The surface this binder covers is a mostly helical stretch of a PadR family transcriptional regulator from Streptosporangium sp. 'caverna'. The binder is a 93-residue miniprotein that lays two helices along it.

Target sequence: MVKMTEATYFILVALLQEPLHGYGIIKRAHEQSSGEVRLPVGTLYSALDRLSETGWVKVEREEIVNGRPRRYYRITDEGVTAVRAEAVRLQRAAFLVIRQIAVMGA

Starting design: SIEEIDRTIDILIEIITPLWVIVYILIGIIARLGKRDKKLRRKLNKILRKLFRITDMLFDEVEELQRELAELLRRRRDDDDDDDDRRRRRDRD

Structure prediction before any mutation:
Amino acid sequence: MVKMTEATYFILVALLQEPLHGYGIIKRAHEQSSGEVRLPVGTLYSALDRLSETGWVKVEREEIVNGRPRRYYRITDEGVTAVRAEAVRLQRAAFLVIRQIAVMGA
Amino acid sequence: SIEEIDRTIDILIEIITPLWVIVYILIGIIARLGKRDKKLRRKLNKILRKLFRITDMLFDEVEELQRELAELLRRRRDDDDDDDDRRRRRDRD
């Protein structure tokens, strides 16, 4: 099982709406994490390689922009399931805190 | 099926959200009760504990369904890979 880091979580979240190229992923992950996730380009592509190996991300298409190849990545059904599972895990962890504080105040 | 499990997970997640809201409201009400409201506090705490139990059961079910869905999707990907391998061997020439 791929351990889901904060960076991995926000990469997958960034891809939920539409396929994106590398800089698009970095920008959206930064925006959606309120600035907490800042992905160096090398770190991003290492993560995308791992996510491709697990089947959570695929190359959607390639195009040539100003003579340079640009890859667009998409989240797969497995990737959607994985990020939804992480979101539920985070929600449950947050609920535990609320529950414990309520017990303390009783 | 994959589609049925996926839909069920979404429905359960949609149920958990308003339960969270109810839990927050009930905690706030209990916190504002004075010492003279011991009977009401006890009753509301019993309801709150039931809501915690129900929410835990829903999380358990979602997590089980998510594991099942992940396995089905992995099998589908593996089957697709095996079919591609057979096609390549047949079409090699």
């Amino acid at each position: 099982m791929v351990k889901m880091t904060e960076a991995t979580y926000f990469i997958l979240v960034a891809l939920l709406q539409e396929p994106l190229h590398g800089y698009g992923i970095i920008k959206r992950a930064h925006e959606q994490s309120s600035g907490e996730v800042r992905l160096p380009v090398g770190t991003l592509y290492s993560a995308l390689d791992r996510l491709s190996e697990t089947g959570w991300v695929k190359v959607e298409r390639e195009e040539i922009v100003n003579g340079r190849p640009r890859r667009y990545y998409r989240i797969t059904d497995e990737g959607v399931t994985a990020v939804r599972a992480e979101a539920v895990r985070l929600q449950r962890a947050a609920f535990l805190v609320i529950r414990q504080i309520a017990v303390m105040g009783a | 099926s994959i589609e049925e499990i996926d839909r069920t997970i979404d429905i359960l997640i949609e149920i958990i959200t308003p339960l969270w809201v109810i839990v927050y409201i009930l905690i706030g009400i209990i916190a504002r009760l004075g010492k003279r409201d011991k009977k009401l506090r006890r009753k509301l705490n019993k309801i709150l504990r039931k809501l915690f139990r129900i929410t835990d059961m829903l999380f358990d079910e979602v997590e089980e369904l998510q594991r099942e869905l992940a396995e089905l999707l992995r099998r589908r990907r593996d089957d697709d890979d095996d079919d591609d391998d057979r096609r390549r061997r047949r079409d090699r020439d």

The target's side of the interface runs from the acidic D77 and E78, past R84, A85, V88, Q91 and R92, to F95, I98, R99 and A102. All structures and binding outcomes here come from computation, not from measurement. Each mutant is built on, and compared with, the best design so far, which we call the working design. Mutations are always in the binder.

## V62I/R77Y

Is the target bound less tightly after V62I/R77Y? Yes, less tightly, according to the prediction. Isoleucine touches the target's V88 just as valine did. The binder's R77, however, formed a salt bridge with the target's E78, lay against G55 and hydrogen-bonded to the T54 backbone. Tyrosine holds none of these contacts, which probably explains the drop.

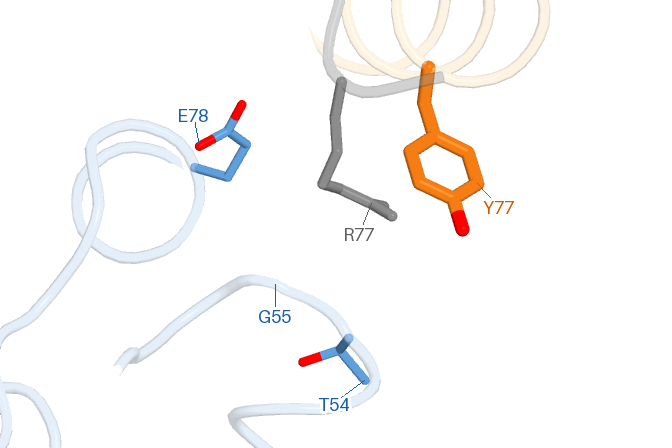
R77Y beside the target's T54, G55 and E78, with the old side chain gray, the new one orange and target residues blue. Here and below, any dashes link polar atoms that lie close in one sampled model; the text follows the consensus of the predictions, so the two can differ.

## L48K/D60S

Which way does affinity move with L48K/D60S? Downward, in the model. L48 only grazed the target's A102, and lysine makes no lasting contact. Serine reduces a salt bridge with the target's R92 to a hydrogen bond, and the binder's D56 loses its bridge to R99. Either mutation could be responsible.

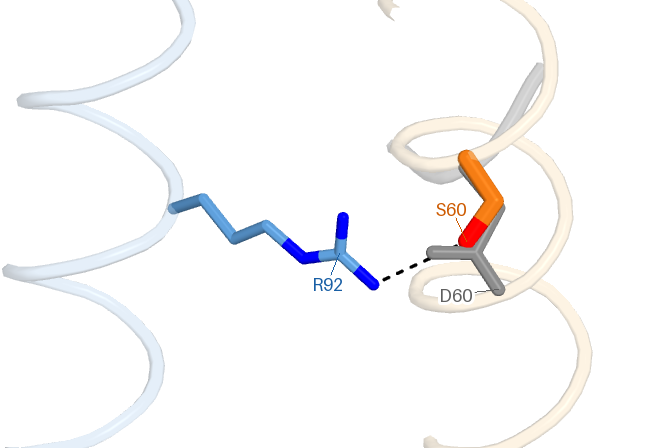
D60S beside the target's R92.

## I13L/D60E

What is the binding outcome of I13L/D60E? Predicted binding is impaired. Leucine still rests on the target's R84 and V88, and glutamate still pairs with R92. The binder's Q66 trades a hydrogen bond to the target's A85 backbone for contact with V88, but the contacts offer no clear explanation.

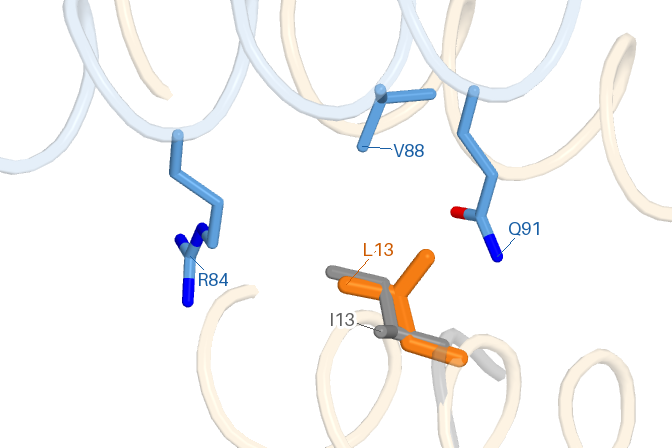
I13L with the target's R84, V88 and Q91.

## D6G/L73Y

Does D6G/L73Y loosen the hold on the target? Yes, the computed hold is looser. Tyrosine keeps leucine's contacts with the target's D77 and E78 and adds T81, but glycine gives up a salt bridge to R84. Glycine also tends to destabilize helices, so position 6 is a plausible culprit.

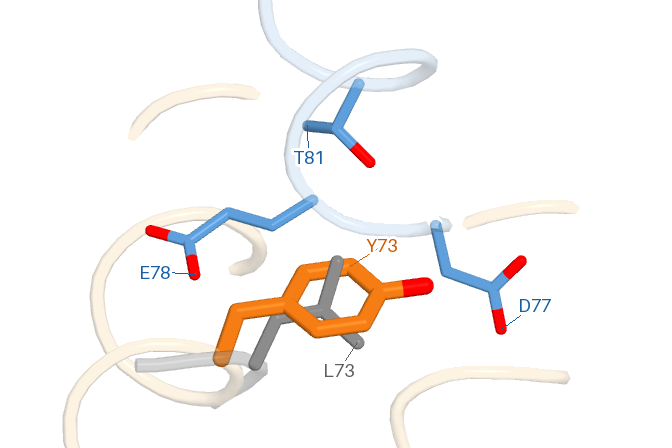
L73Y with the target's D77, E78 and T81.

## W20K/L69E

Where does affinity go with W20K/L69E? Sharply downward, the model says. W20 lay across the target's Q91, A94, F95 and I98, while L69 rested on T81. Neither charged replacement finds a stable partner. The binder shifts position, and its I9 and I13 lose their packing too. Putting charges at two nonpolar contacts at once is likely too disruptive.

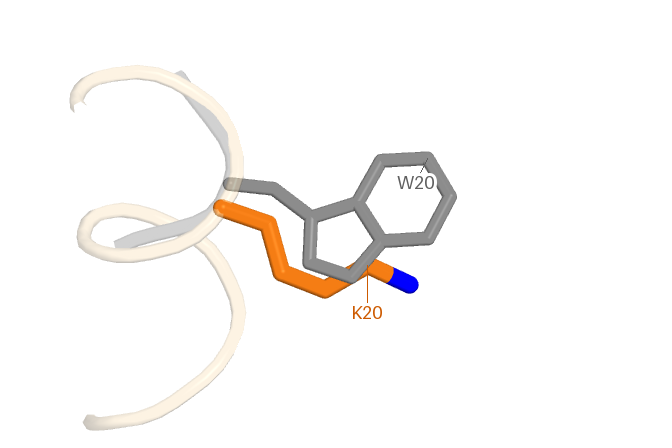
W20K, with the old binder laid onto the new pose and no target residue near enough to draw.

## V23K/Y24S

How does binding fare with V23K/Y24S? It is predicted to suffer. Lysine still touches the target's F95, as valine did, but brings a charge up to an aromatic ring. Serine loses tyrosine's contact with I98. Both mutations make a greasy contact area more polar, and either may contribute.

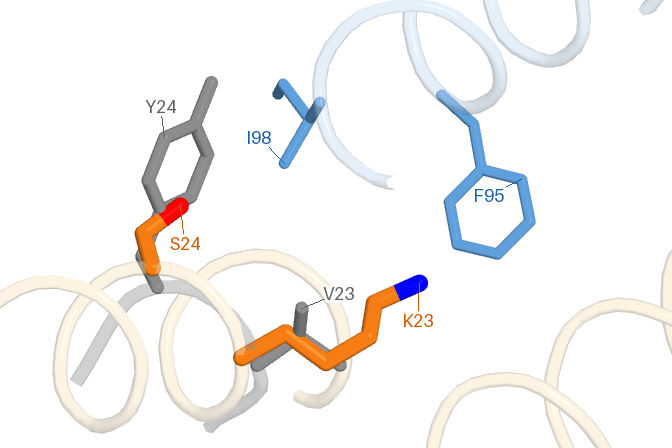
V23K and Y24S with the target's F95 and I98.

## I27V/L48A

Is the grip weaker after I27V/L48A? No, the modelled grip is about equal. Valine reaches the target's A102 as isoleucine did, and alanine gives up only a glancing touch on the same residue. This edge of the interface seems to tolerate smaller side chains.

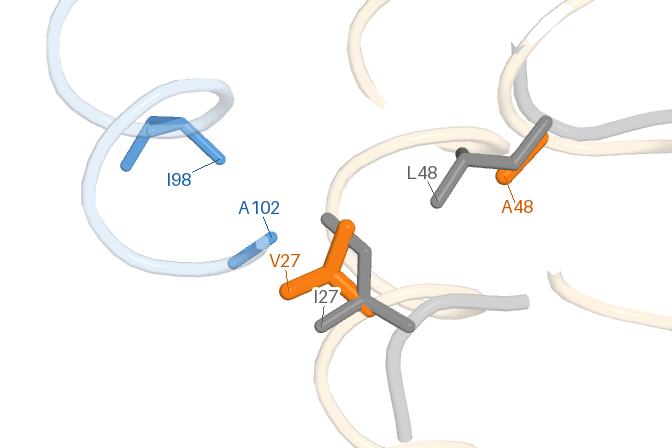
I27V and L48A with the target's I98 and A102.

## I9L/E63Q

In which direction does I9L/E63Q move affinity? Predicted affinity stays roughly put. Leucine takes over isoleucine's packing on the target's R84. Glutamine replaces a salt bridge to R92 with a hydrogen bond, perhaps affordable because the binder's D56 and D60 also sit by that arginine.

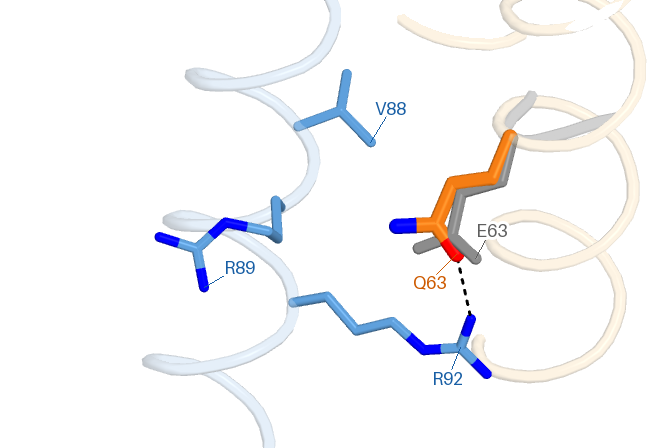
E63Q with the target's V88, R89 and R92.

## W20Q/Q66F

What does W20Q/Q66F do to binding? It improves predicted binding, and this mutant becomes the working design. Glutamine at 20 covers less than tryptophan did, but still touches the target's Q91 and F95 and now hydrogen-bonds to Q91.

On the second helix, Q66 touched the target's A85 and hydrogen-bonded to its backbone. Phenylalanine instead spreads over R84, A85 and V88. A flat ring suits small nonpolar side chains and an arginine's carbon stem, though we cannot divide the credit between the mutations.

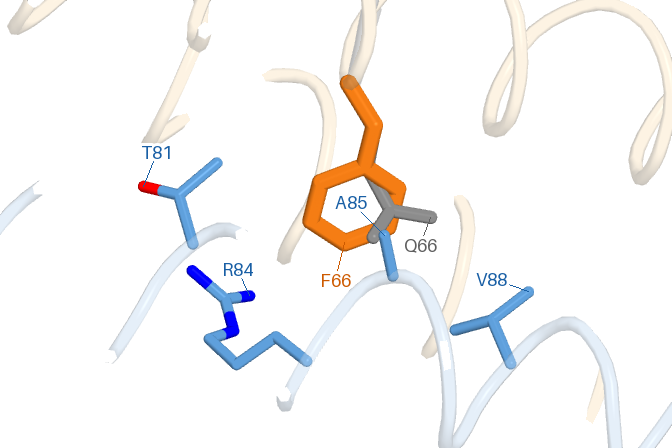
Q66F with the target's T81, R84, A85 and V88.

## Y24L/F66Q

Is the target held less tightly after Y24L/F66Q? No, about as tightly, by prediction. Leucine keeps the contacts with the target's F95 and I98 that tyrosine has in the working design. Glutamine at 66 touches only A85, but the binder's I9 and I13 return to the target's R84, and T17 hydrogen-bonds to Q91. These gains may offset the lost ring.

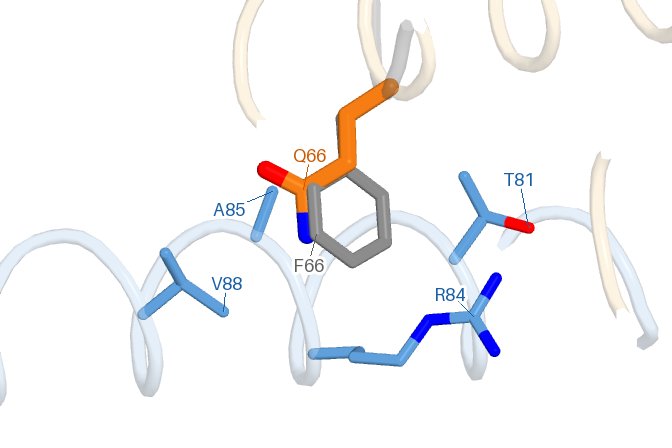
F66Q with the target's T81, R84, A85 and V88.

## E63Q/F66R

Which way does affinity go with E63Q/F66R? Steeply downward in the prediction, which no longer places the binder with any confidence. The working design has a salt bridge to the target's R92 and a ring on R84, A85 and V88 at these positions. Since E63Q was tolerated earlier, suspicion falls on the new arginine, which may be repelled by the target's R84.

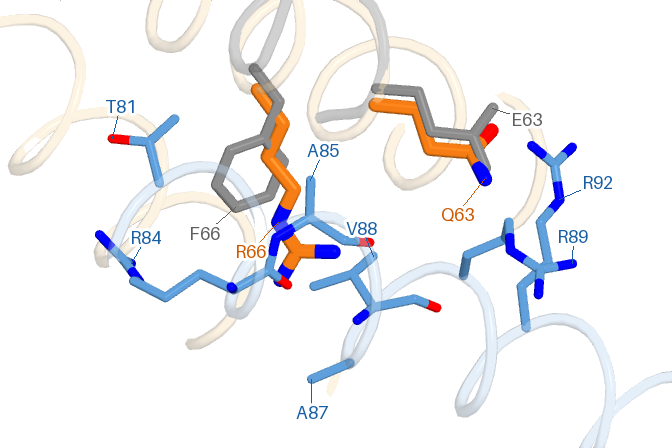
F66R and E63Q laid onto the earlier design's pose, near the target's R84, A85, V88 and R92.

## F59W/F66Y

What becomes of binding with F59W/F66Y? Modelled binding is impaired. Tryptophan keeps the target's Q91 and R92 but exchanges V88 for F95. Tyrosine keeps phenylalanine's partners, adds T81 and hydrogen-bonds to R84. The binder's T55 comes off the target's F95, yet the contacts do not readily explain the decline.

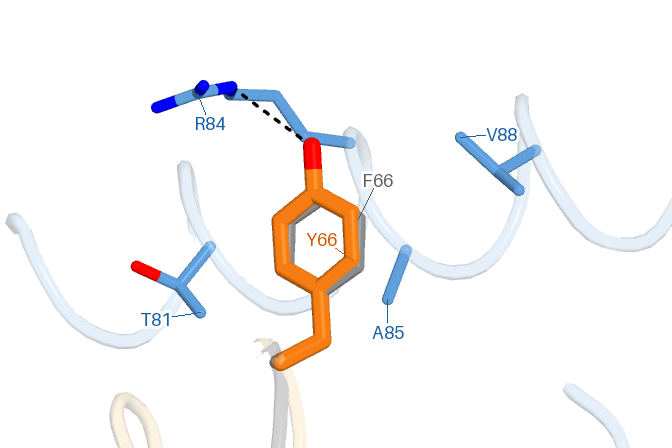
F66Y with the target's T81, R84, A85 and V88.

## I9F/E63I

Does I9F/E63I weaken binding? Yes, and greatly, the model predicts. Phenylalanine turns a faint touch on the target's R84 into packing against R84 and V88. Isoleucine, though, hardly reaches R92, glutamate's former partner, and the binder's D56 loses its salt bridge to R99. Unlike glutamine, isoleucine offers an arginine no hydrogen bond, which may account for much of the loss.

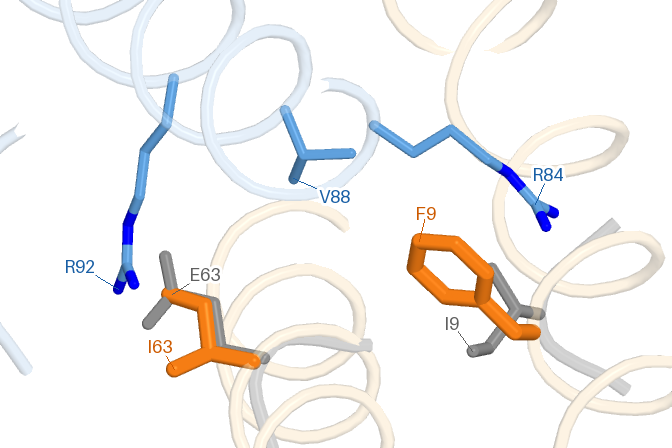
I9F and E63I with the target's R84, V88 and R92.

## T55L/A70Q

Where does T55L/A70Q take affinity? Essentially nowhere, as computed. Leucine sits on the target's F95, as threonine did. Glutamine settles against T81, which alanine only brushed, but the extra contact brings no evident benefit.

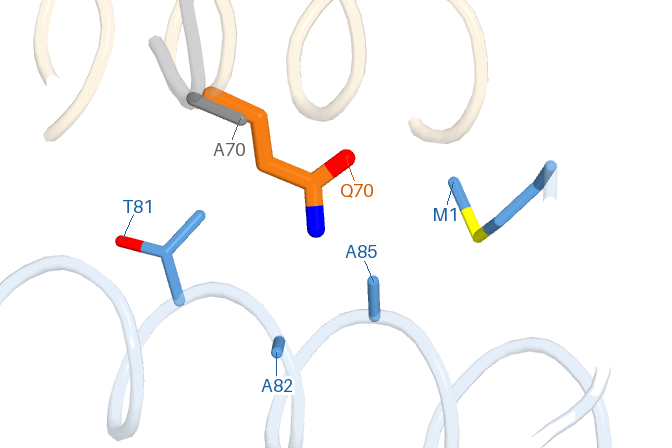
A70Q with the target's M1, T81, A82 and A85.

## Y24I/T55I

What is the outcome for binding of Y24I/T55I? Predicted binding improves, and both mutations join the working design. I24 keeps the target's I98 while releasing F95, and I55 takes threonine's place on F95. No new partners appear, so the gain may lie in fit: each mutation puts a branched hydrocarbon in place of a hydroxyl-bearing side chain on a hydrophobic patch. Neither is tested alone.

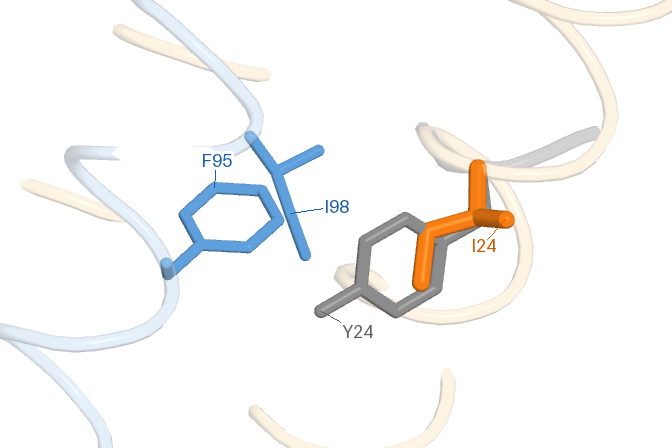
Y24I with the target's F95 and I98.

## I16L/E63Q

Is binding less tight after I16L/E63Q? No, it is expected to be much the same. I16 only skimmed the target's Q91, and leucine has no consistent contact. Glutamine again hydrogen-bonds to R92 in place of the salt bridge. The binder's Q20 also loses its hydrogen bond to the target's Q91, at little apparent cost.

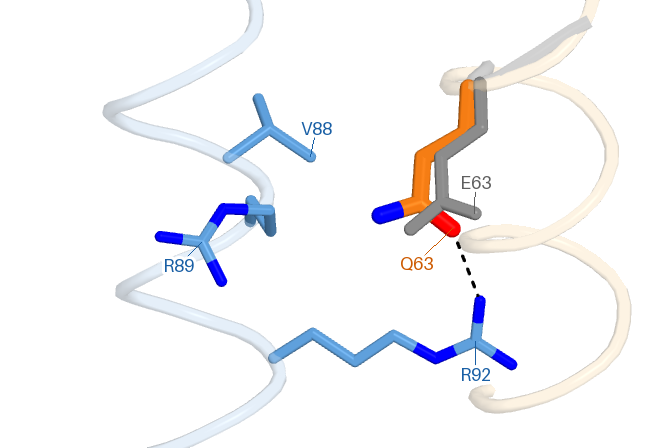
E63Q beside the target's V88, R89 and R92.

## V23L/F59E

How does affinity move with V23L/F59E? Far downward, by the model's estimate. F59 lay on the target's V88, Q91 and R92. Glutamate gains a salt bridge to R92 but abandons the other residues. Leucine at 23 makes only faint contact with the target's F95, and the binder's F52 slips off that ring. Another salt bridge appears to be poor payment for this central packing.

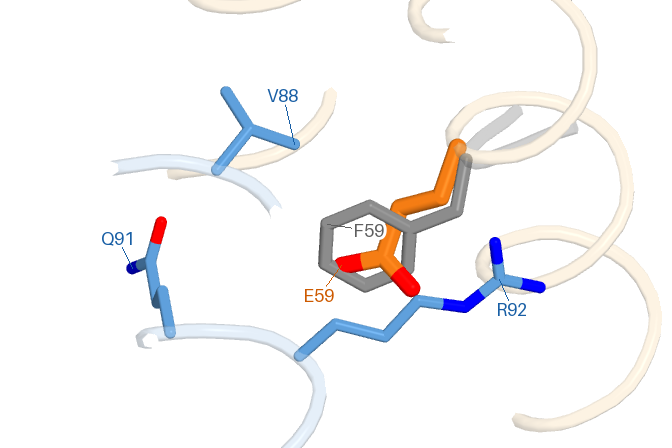
F59E with the target's V88, Q91 and R92.

## I24K/D60S

How does binding come out with I24K/D60S? It is predicted to be about unchanged. Lysine keeps only a trace of isoleucine's contact with the target's I98, while the binder's F59 gains contact with F95. Serine again swaps the salt bridge to R92 for a hydrogen bond. The earlier decline with L48K/D60S may therefore owe more to L48K, although the surrounding design differs.

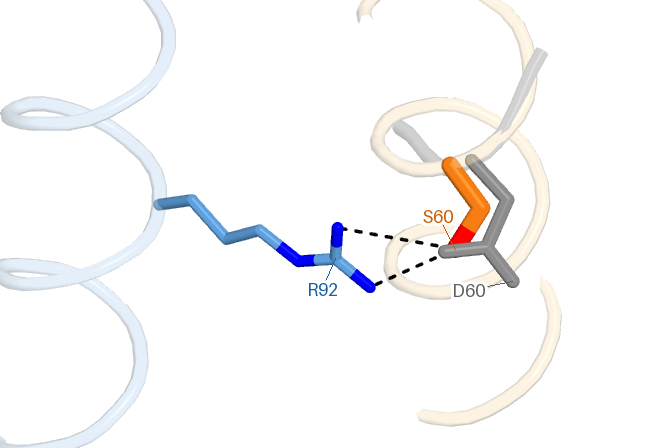
D60S next to the target's R92.

## D10N/L73Q

Does D10N/L73Q leave the target less tightly bound? No, the prediction is roughly level. Asparagine hydrogen-bonds to the target's R84 where aspartate formed a salt bridge. Glutamine preserves leucine's contacts with D77 and E78 and adds a hydrogen bond to T81, while the binder's R77 lets go of the target's T54 and G55. Gains and losses seem to cancel.

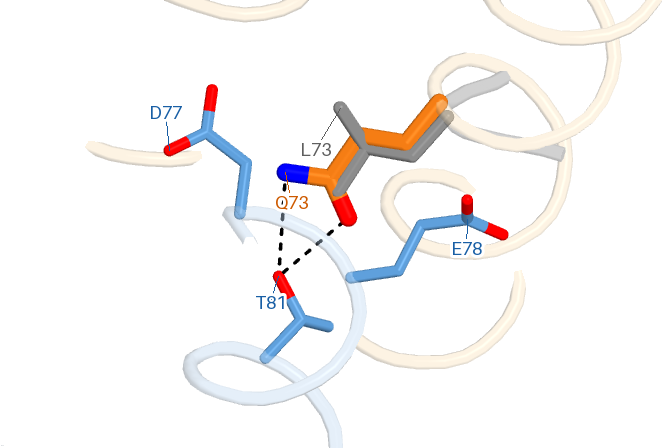
L73Q with the target's D77, E78 and T81.

## What this target wants

The best design overall carries W20Q/Y24I/T55I/Q66F. It is predicted to bind better than the starting design, and its interface is modelled with confidence.

Final design: SIEEIDRTIDILIEIITPLQVIVIILIGIIARLGKRDKKLRRKLNKILRKLFRIIDMLFDEVEELFRELAELLRRRRDDDDDDDDRRRRRDRD

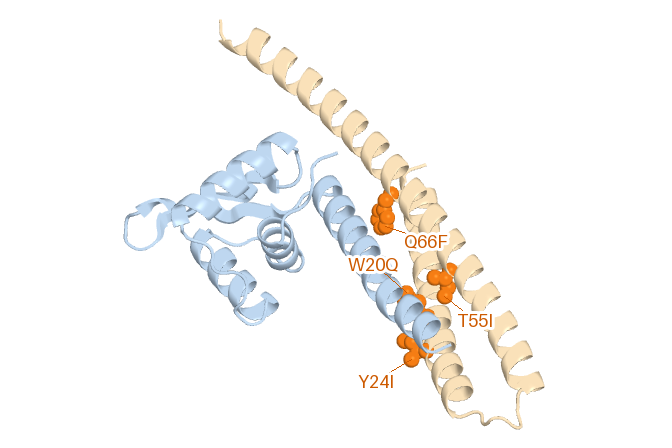
The final complex, with the target pale blue, the binder pale orange and side chains that differ from the start as orange spheres.

The predictions favor a nonpolar center, with the caution that mutations were always tested in pairs. The binder's V23, I24, F52 and I55 cover the target's F95 and I98, while I13, F59, V62 and F66 surround V88. Glutamine at binder position 20 combines packing with a hydrogen bond to the target's Q91.

Around that center, they favor complementary charges: the binder's D6 and D10 for the target's R84; D56, D60 and E63 for R92; and R76 and R77 for the target's D77 and E78. An acid at binder position 10, 60 or 63 can sometimes give way to a neutral hydrogen-bonding residue, and positions 16, 27 and 70 look forgiving.

The largest predicted losses argue against charges at binder positions 59 or 66, or at 20 and 69 together, and against isoleucine at 63 combined with phenylalanine at 9. Larger rings at 59 and 66 together, glycine at 6 and tyrosine at 77 also look best avoided. The modelled preference is for hydrocarbon on the target's greasy patches and a polar partner at each of its key charges.